A nanobody against a nucleotidyltransferase domain

The starting design is a nanobody (VHH) that lies across a helix and a neighbouring strand of its target, a nucleotidyltransferase domain-containing protein from Pseudomonadota. All structures and binding effects here are computed predictions, and none is measured.

Target: MNAYTPLLMELRNGLAAIYGDKLARLVLYGSRARGDYDARSDWDVAVFLRSFDGLLVELDRVTDVTTKILEDTGELISPQIFLVEEYASQEIPLMYAIRREGIEI

Starting design: QVQLQESGGGLEQPGGSLRLSCATSGVIIRIFLSGWYRQAPGKQRELVATFLKGDRKLYADFVEGRFTISRDNAKNTVYLQMNGLRPEDTAVYYCHALIFVLSSGQLRNYWGQGTQVTVSS

A model of the two together, with the target as the first chain:
Amino acid sequence: MNAYTPLLMELRNGLAAIYGDKLARLVLYGSRARGDYDARSDWDVAVFLRSFDGLLVELDRVTDVTTKILEDTGELISPQIFLVEEYASQEIPLMYAIRREGIEI
Amino acid sequence: QVQLQESGGGLEQPGGSLRLSCATSGVIIRIFLSGWYRQAPGKQRELVATFLKGDRKLYADFVEGRFTISRDNAKNTVYLQMNGLRPEDTAVYYCHALIFVLSSGQLRNYWGQGTQVTVSS
């Protein structure tokens, strides 16, 4: 899957509009990044922010963007939100997968 | 553990009606999306209808006013009233919710097992 598909560009642009320089990394992972997805696979995306105003607040903001993408494309994104410091974590099992197979958007 | 359970599928004639139900059980902090998708054999799963934030509703274009999504928040149940059924509506219909649960500390998509809707030709 090309990291520059219209869906992923819309995601990047929408989050950048909300966050500006608070958006540190945006990473596609999971089956869509590995290329072993099927028609039922979600788009697994990790959103790395430099700071939080609160997890539920950030989830509200991110889901406003993913809802627009759902409206525009019919595709369902599964967002996970992290502080940017967590990308290098050795204690979060998901980060091994993200670092190993993730595609920067 | 969050579980979604669909009911109400079945066999109908063209022009007929079905009402699908999806009950959500488990300890839930917040639901961000709640609705219905469908998948016919050999095709991609596609949105039918979903609630968005602020009680907004989103319907796929192919619905053409024939289906209505509704919910009963006291029962954590979402419904799909399907009228004017056509053979091309034949598919497995899946309940879907995007839910933040305390036990996981994460936002996750949950899916039911699916209920078959068949509209004879």

Numbering runs sequentially along each chain, without an antibody scheme. The binder's CDR1 and CDR2 face the helix running through target Asp60, Asp64 and Glu71. CDR3 reaches from target Leu55 to the strand at Leu76 to Gln80, while the framework meets the target loop around Arg40. Substitutions are always in the binder, and each trial is compared with the parent sequence, the best design so far.

How does Thr50Ile/Arg56His affect binding? In CDR2, Thr50 grazes target Leu70 and Arg56 forms a salt bridge with target Glu71. The prediction is unfavourable: binding suffers, and no reliable pose emerges. Shorter, mostly uncharged histidine probably cannot replace the salt bridge, though Ile50 may contribute.

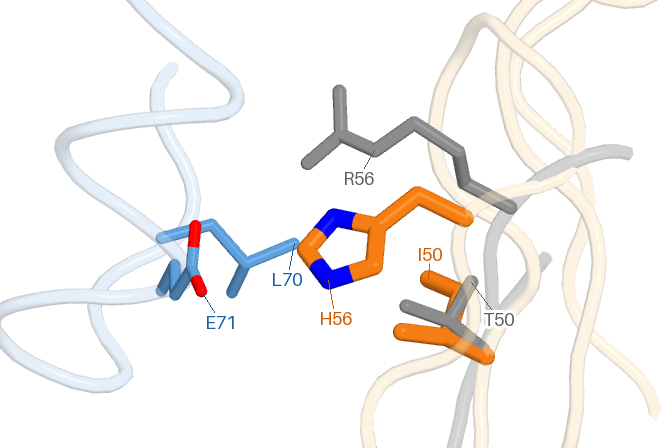
Arg56His and Thr50Ile near target Leu70 and Glu71, with old side chains gray, new ones orange and target residues blue. Here and below, any dashes link polar atoms that lie close in one sampled model; a bond that most other predictions lack is treated as absent in the text.

Is Leu107Gly/Asn109Trp deleterious? In CDR3, Leu107 rests against target Leu59 and Pro79 and makes a backbone hydrogen bond to Gln80; Asn109 hydrogen-bonds to target Asp42 and Ser78. Yes, predicted binding weakens, and the placement becomes uncertain. Glycine removes a hydrophobic side chain and tryptophan crowds a polar site, so either could be responsible.

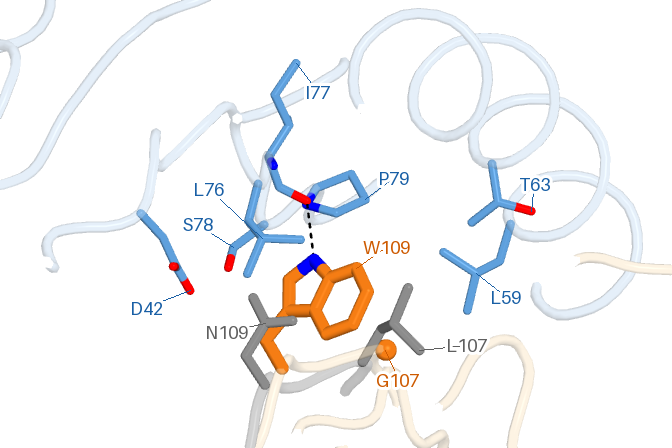
Asn109Trp and Leu107Gly near target Asp42, Leu59, Ser78 and Pro79.

True or false: Lys53His changes binding very little? Lys53, in CDR2, forms salt bridges with target Asp60 and Asp64 and hydrogen-bonds to the Asp60 backbone. False; modelled binding deteriorates, with no dependable pose. A rigid, largely neutral ring probably fits this acidic patch less well than a flexible amine.

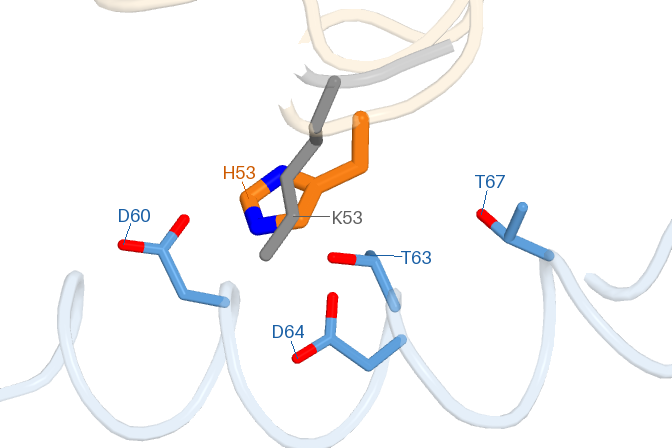
Lys53His beside target Asp60, Thr63 and Asp64.

Does Phe32Asn/Gln106Tyr compromise binding? Phe32, in CDR1, covers target Leu59, Asp60 and Thr63, while Gln106, in CDR3, leans on target Gln80. Yes, binding is predicted to be compromised, and the complex is unresolved. Losing the aromatic cover on the helix is a plausible cause, although the trial does not isolate it.

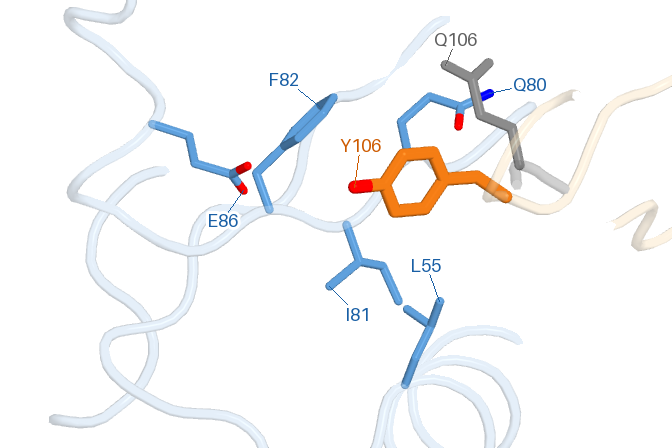
Gln106Tyr near target Leu55, Gln80 and Phe82.

Would Arg56Asn/Leu98Tyr be an upgrade? Arg56 pairs with target Glu71, and Leu98, in CDR3, just brushes target Thr63. No, a predicted downgrade, without a trustworthy pose. Position 56 again loses its charge, and tyrosine may also be too bulky at 98.

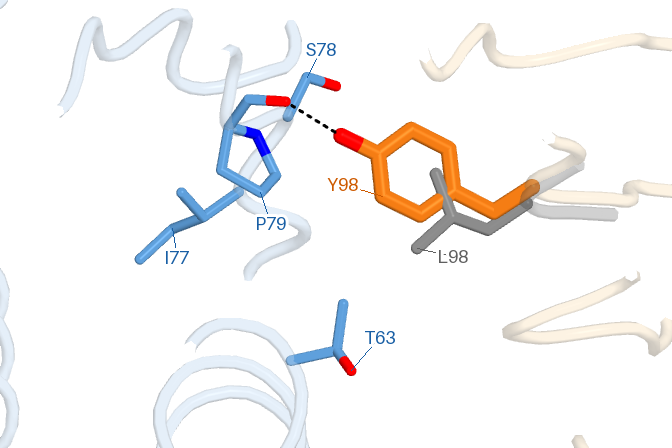
Leu98Tyr near target Thr63, Ile77 and Pro79.

What does Leu98Gln/Gln106Leu do to binding? Leu98 makes only its glancing contact with target Thr63, and Gln106 lies against target Gln80. The prediction is favourable: binding improves, and both substitutions enter the parent sequence. Gln98 hydrogen-bonds to the backbone of target Ile77, while Leu106 keeps the Gln80 contact. An amide satisfying the strand's backbone could explain the gain, but leucine may share the credit.

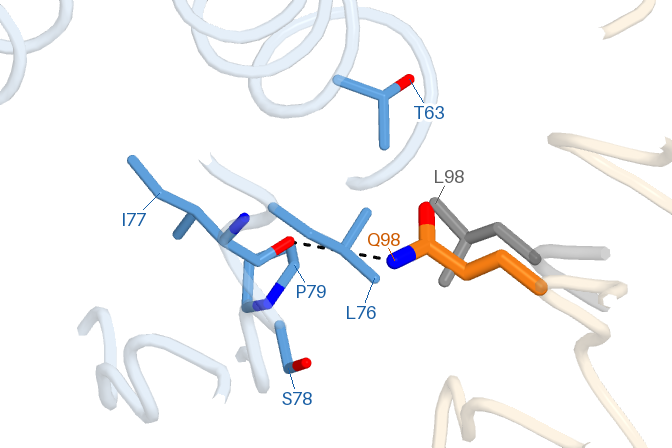
Leu98Gln near target Thr63 and Ile77.

Is Ile28Gly/Leu52Thr/Gly105Asp harmful? Ile28, in CDR1, has no lasting target contact; Leu52, in CDR2, touches target Thr67 and Glu71; Gly105, in CDR3, skims target Leu55. No, it is predicted to be advantageous, and all three are carried forward. Gly28 stays clear of the target, Thr52 keeps only Thr67, and Asp105 settles against Leu55. These contacts do not clearly explain the gain.

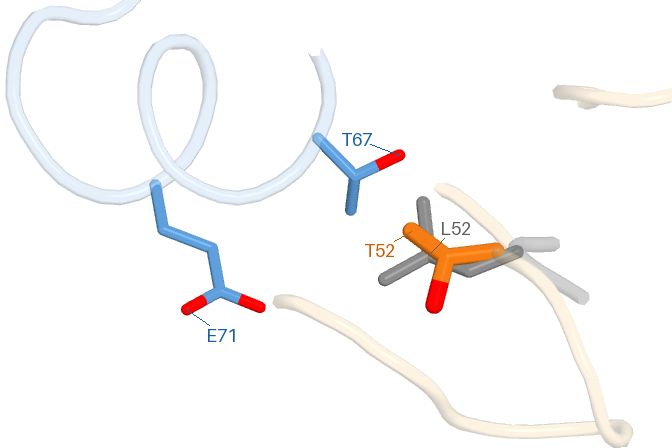
Leu52Thr beside target Thr67 and Glu71.

True or false: Lys53Tyr/Gln98Ser makes little difference? Lys53 now hydrogen-bonds to target Thr63 and the Asp60 backbone and pairs with Asp64; Gln98 holds the target's Ile77 backbone. False; predicted binding deteriorates sharply, leaving no credible pose. Tyrosine brings bulk without charge, and serine is probably too short to reach the strand.

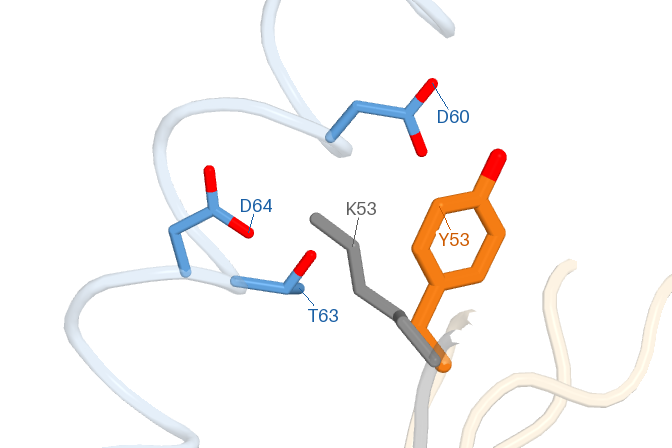
Lys53Tyr laid onto the earlier design's pose, near target Asp60, Thr63 and Asp64.

Does Leu107Arg compromise binding? Leu107 sits against target Leu59 and Pro79, with its backbone bonded to Gln80. Yes, severely in the prediction, which no longer settles on a placement. This lone substitution suggests that the hydrophobic spot between helix and strand cannot accommodate a long, charged side chain.

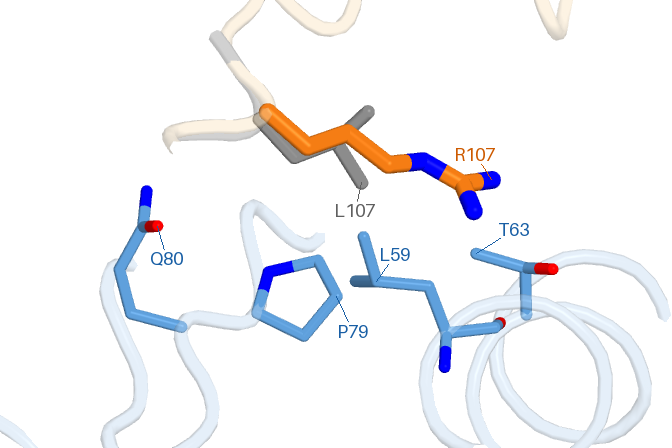
Leu107Arg laid onto the earlier design's pose, near target Leu59, Pro79 and Gln80.

Suppose Ser34Thr is swapped in: is that an upgrade? Ser34, in CDR1, makes no consistent contact with the target. No, the prediction is more of a wash, and the parent sequence stays. Thr34 makes none either, so its extra methyl group apparently has little to act on.

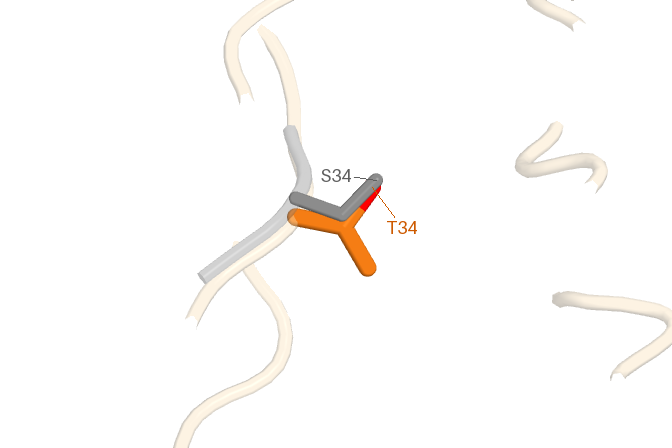
Ser34Thr, with no target residue close enough to draw.

What is the effect of Phe32Pro/Gln98Leu/Leu106Asn? Phe32 covers target Leu59 and Thr63, Gln98 bonds to the target's Ile77 backbone, and Leu106 touches target Gln80. It is strongly unfavourable for predicted binding, and the pose is indeterminate. The aromatic ring and the hydrogen-bonding side chain at 98 disappear together, and proline may also distort CDR1.

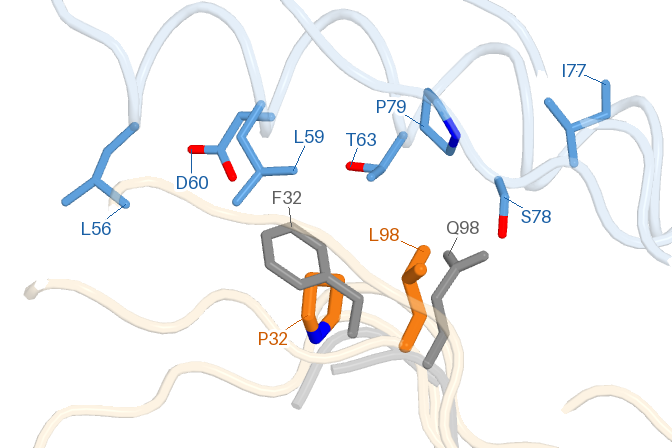
Phe32Pro and Gln98Leu near target Leu59, Thr63 and Ile77.

Is Lys53Glu/Asp105Thr/Leu106Val deleterious? Lys53 engages target Asp60, Thr63 and Asp64, while Asp105 and Leu106 touch target Leu55 and Gln80, respectively. Yes, predicted binding falls steeply, with no convincing complex. Repulsion between Glu53 and the target's aspartates is the likeliest reason, though the CDR3 substitutions may add to it.

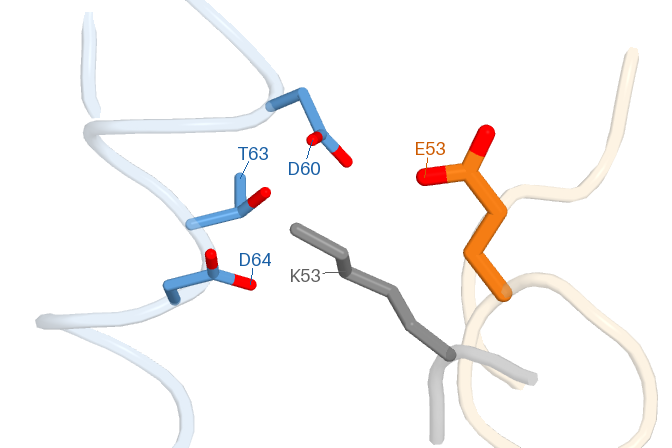
Lys53Glu beside target Asp60, Thr63 and Asp64.

True or false: Gln98Phe/Phe100Met leaves binding much as it is? Gln98 bonds to the target's Ile77 backbone, and Phe100, in CDR3, nestles against target Leu55, Leu56 and Leu59. False; computed binding deteriorates greatly, and the docking is unreliable. Phenylalanine cannot supply the hydrogen bond at 98, and methionine may cover the leucines less well than a ring.

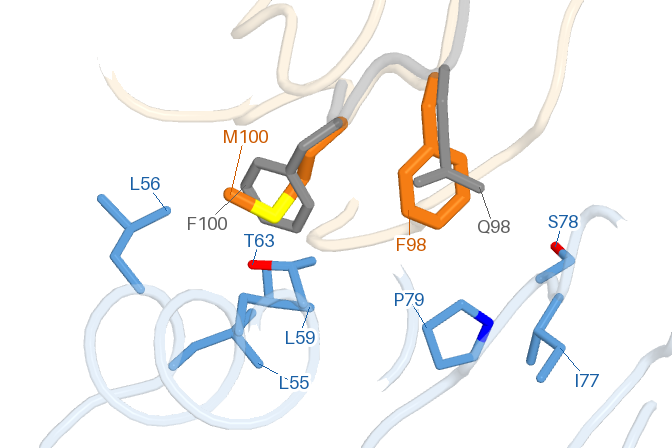
Phe100Met and Gln98Phe near target Leu55, Leu56, Leu59 and Ile77.

Does Arg30Phe/Phe32Asp/Leu106His compromise binding? Arg30, in CDR1, forms a salt bridge with target Asp60, Phe32 covers target Leu59 and Thr63, and Leu106 touches target Gln80. Yes, predicted binding is badly compromised. Phe30 has no stable contact, and Asp32 keeps only Thr63. His106 gains a hydrogen bond to Gln80, but this apparently cannot offset a CDR1 that loses hydrophobic contact and turns acidic beside an acidic helix.

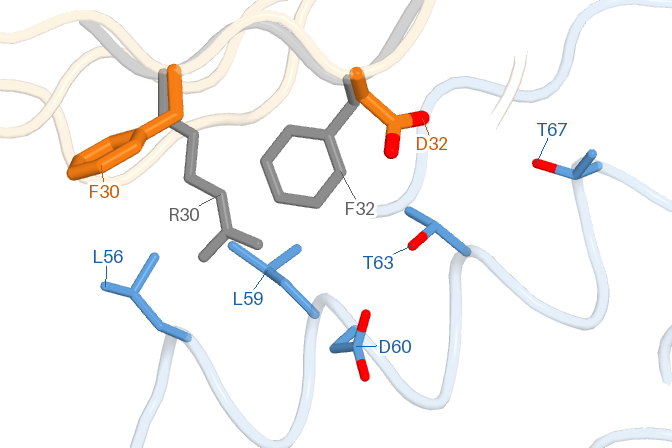
Phe32Asp and Arg30Phe near target Leu59, Asp60 and Thr63.

Would Leu58Lys/Asn109Arg be an upgrade? Leu58, in CDR2, lies against target Leu70 and Glu71, and Asn109 bonds to target Asp42 and Ser78. No, predicted binding is about level, so neither is kept. Lys58 hydrogen-bonds to the Glu71 backbone, and Arg109 forms salt bridges with target Asp42 and Asp44 while retaining Ser78. Contacts shift elsewhere too: binder Leu106 leaves Gln80 and binder Trp111 leaves target Leu76, so gains and losses may cancel.

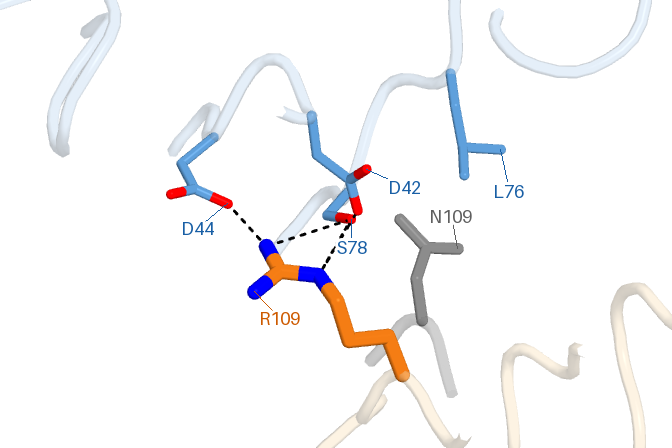
Asn109Arg near target Asp42, Asp44 and Ser78.

How does Lys53Asn/Leu106Tyr/Asn109Gln affect binding? Lys53 engages target Asp60, Thr63 and Asp64, Leu106 touches target Gln80, and Asn109 bonds to target Asp42 and Ser78. The prediction is neutral: binding is essentially unaltered, and the parent sequence stands. Asn53 hydrogen-bonds to Thr63 and Asp64, Tyr106 touches Gln80 and target Leu94, and Gln109 keeps Ser78. Charge at 53 thus seems dispensable in this combination, perhaps because a small amide preserves hydrogen bonding or Tyr106 compensates.

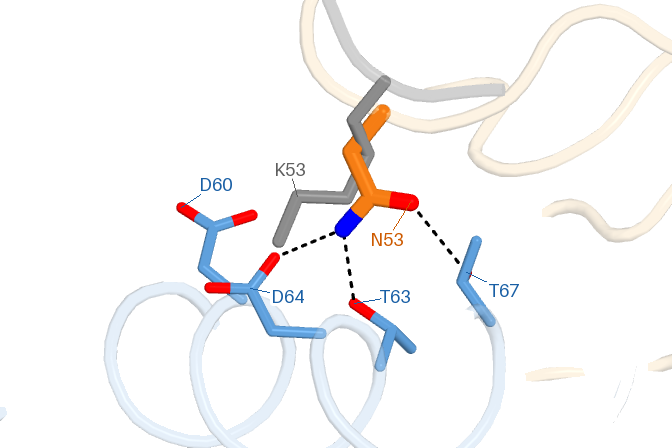
Lys53Asn beside target Asp60, Thr63 and Asp64.

Is Leu58Glu deleterious? Leu58 contacts target Leu70 and Glu71. Yes, binding is expected to weaken. Glu58 loses Leu70 and puts its negative charge next to Glu71. Repulsion is a likely cause, consistent with lysine being tolerated here alongside Asn109Arg.

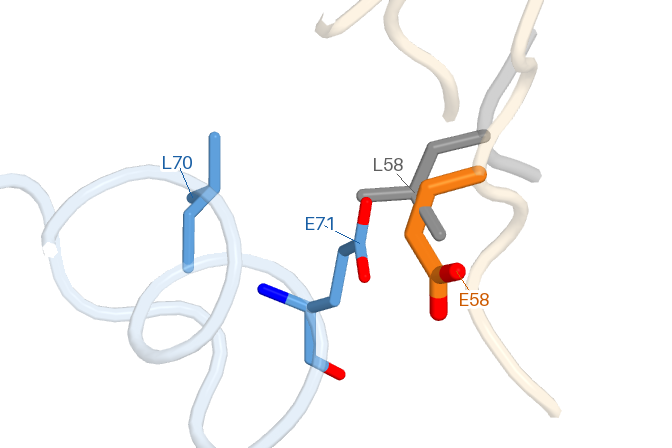
Leu58Glu beside target Leu70 and Glu71.

True or false: Val101Thr changes binding very little? Val101, in CDR3, has no persistent contact with the target. False; predicted binding improves, and Thr101 joins the parent sequence. It has no persistent contact either, so the contacts do not explain the result. An effect on the loop's shape or solvation is possible.

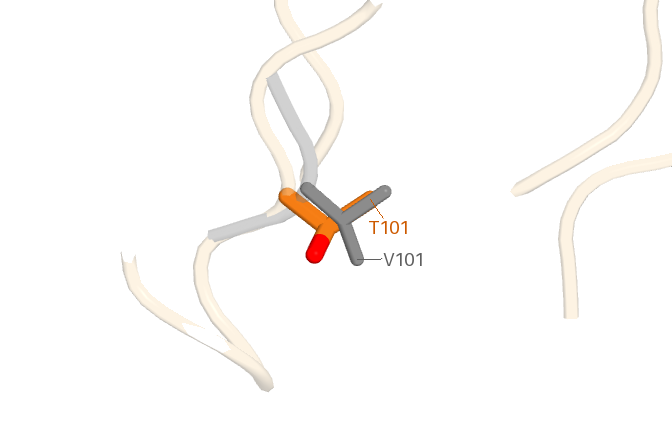
Val101Thr, with no target residue close enough to draw.

Does Gln98Leu/Leu106Gly/Leu107Gln compromise binding? Gln98 bonds to the target's Ile77 backbone, Leu106 touches target Gln80, and Leu107 sits against target Leu59 and Pro79. Yes, predicted binding drops heavily, with no well-defined pose. CDR3 probably loses too much of its hold on the strand, though the substitutions cannot be weighed separately.

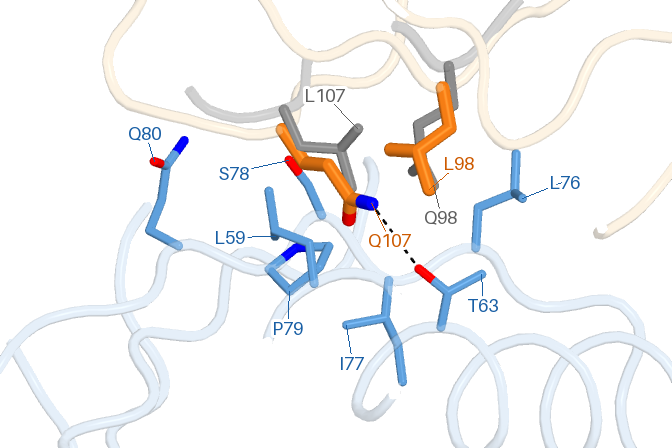
Leu107Gln and Gln98Leu near target Leu59, Ile77, Pro79 and Gln80.

The best design overall carries Ile28Gly/Leu52Thr/Leu98Gln/Val101Thr/Gly105Asp/Gln106Leu. It is predicted to bind far better than the start, with a confidently modelled interface.

Final design: QVQLQESGGGLEQPGGSLRLSCATSGVGIRIFLSGWYRQAPGKQRELVATFTKGDRKLYADFVEGRFTISRDNAKNTVYLQMNGLRPEDTAVYYCHAQIFTLSSDLLRNYWGQGTQVTVSS

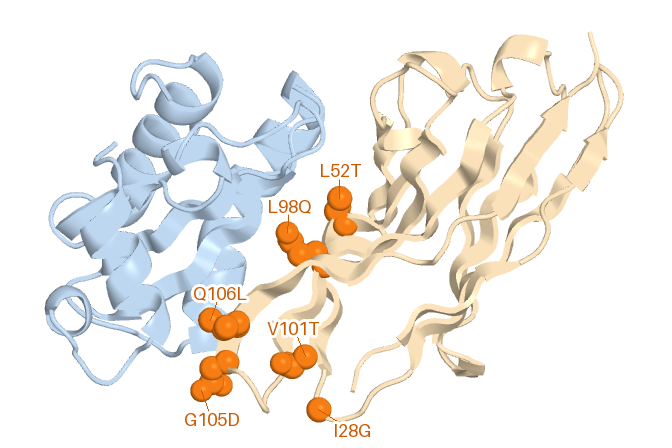
The whole final complex, with the target pale blue, the binder pale orange and side chains that differ from the start as orange spheres.

What does this target want from a binder? The predictions favor hydrophobic side chains over its leucine patch and the adjoining strand: Phe32 against target Leu59 and Thr63, Phe100 against target Leu55, Leu56 and Leu59, and Leu107 between target Leu59 and Pro79. Of these, only Leu107 is tested alone. Along the acidic helix, they favor Arg30 for target Asp60, Arg56 for target Glu71, and Lys53 for target Asp64, with asparagine a possible alternative at 53.

At the strand, the predictions favor Gln98 reaching the target's Ile77 backbone and a polar side chain at 109 bonding to target Ser78. Position 106 appears to accept leucine or tyrosine, and threonine is preferred to valine at 101. They argue against acids at binder positions 32, 53 and 58, rings at 53, and losing the leucine at 107. Additional salt bridges do not by themselves guarantee better predicted binding.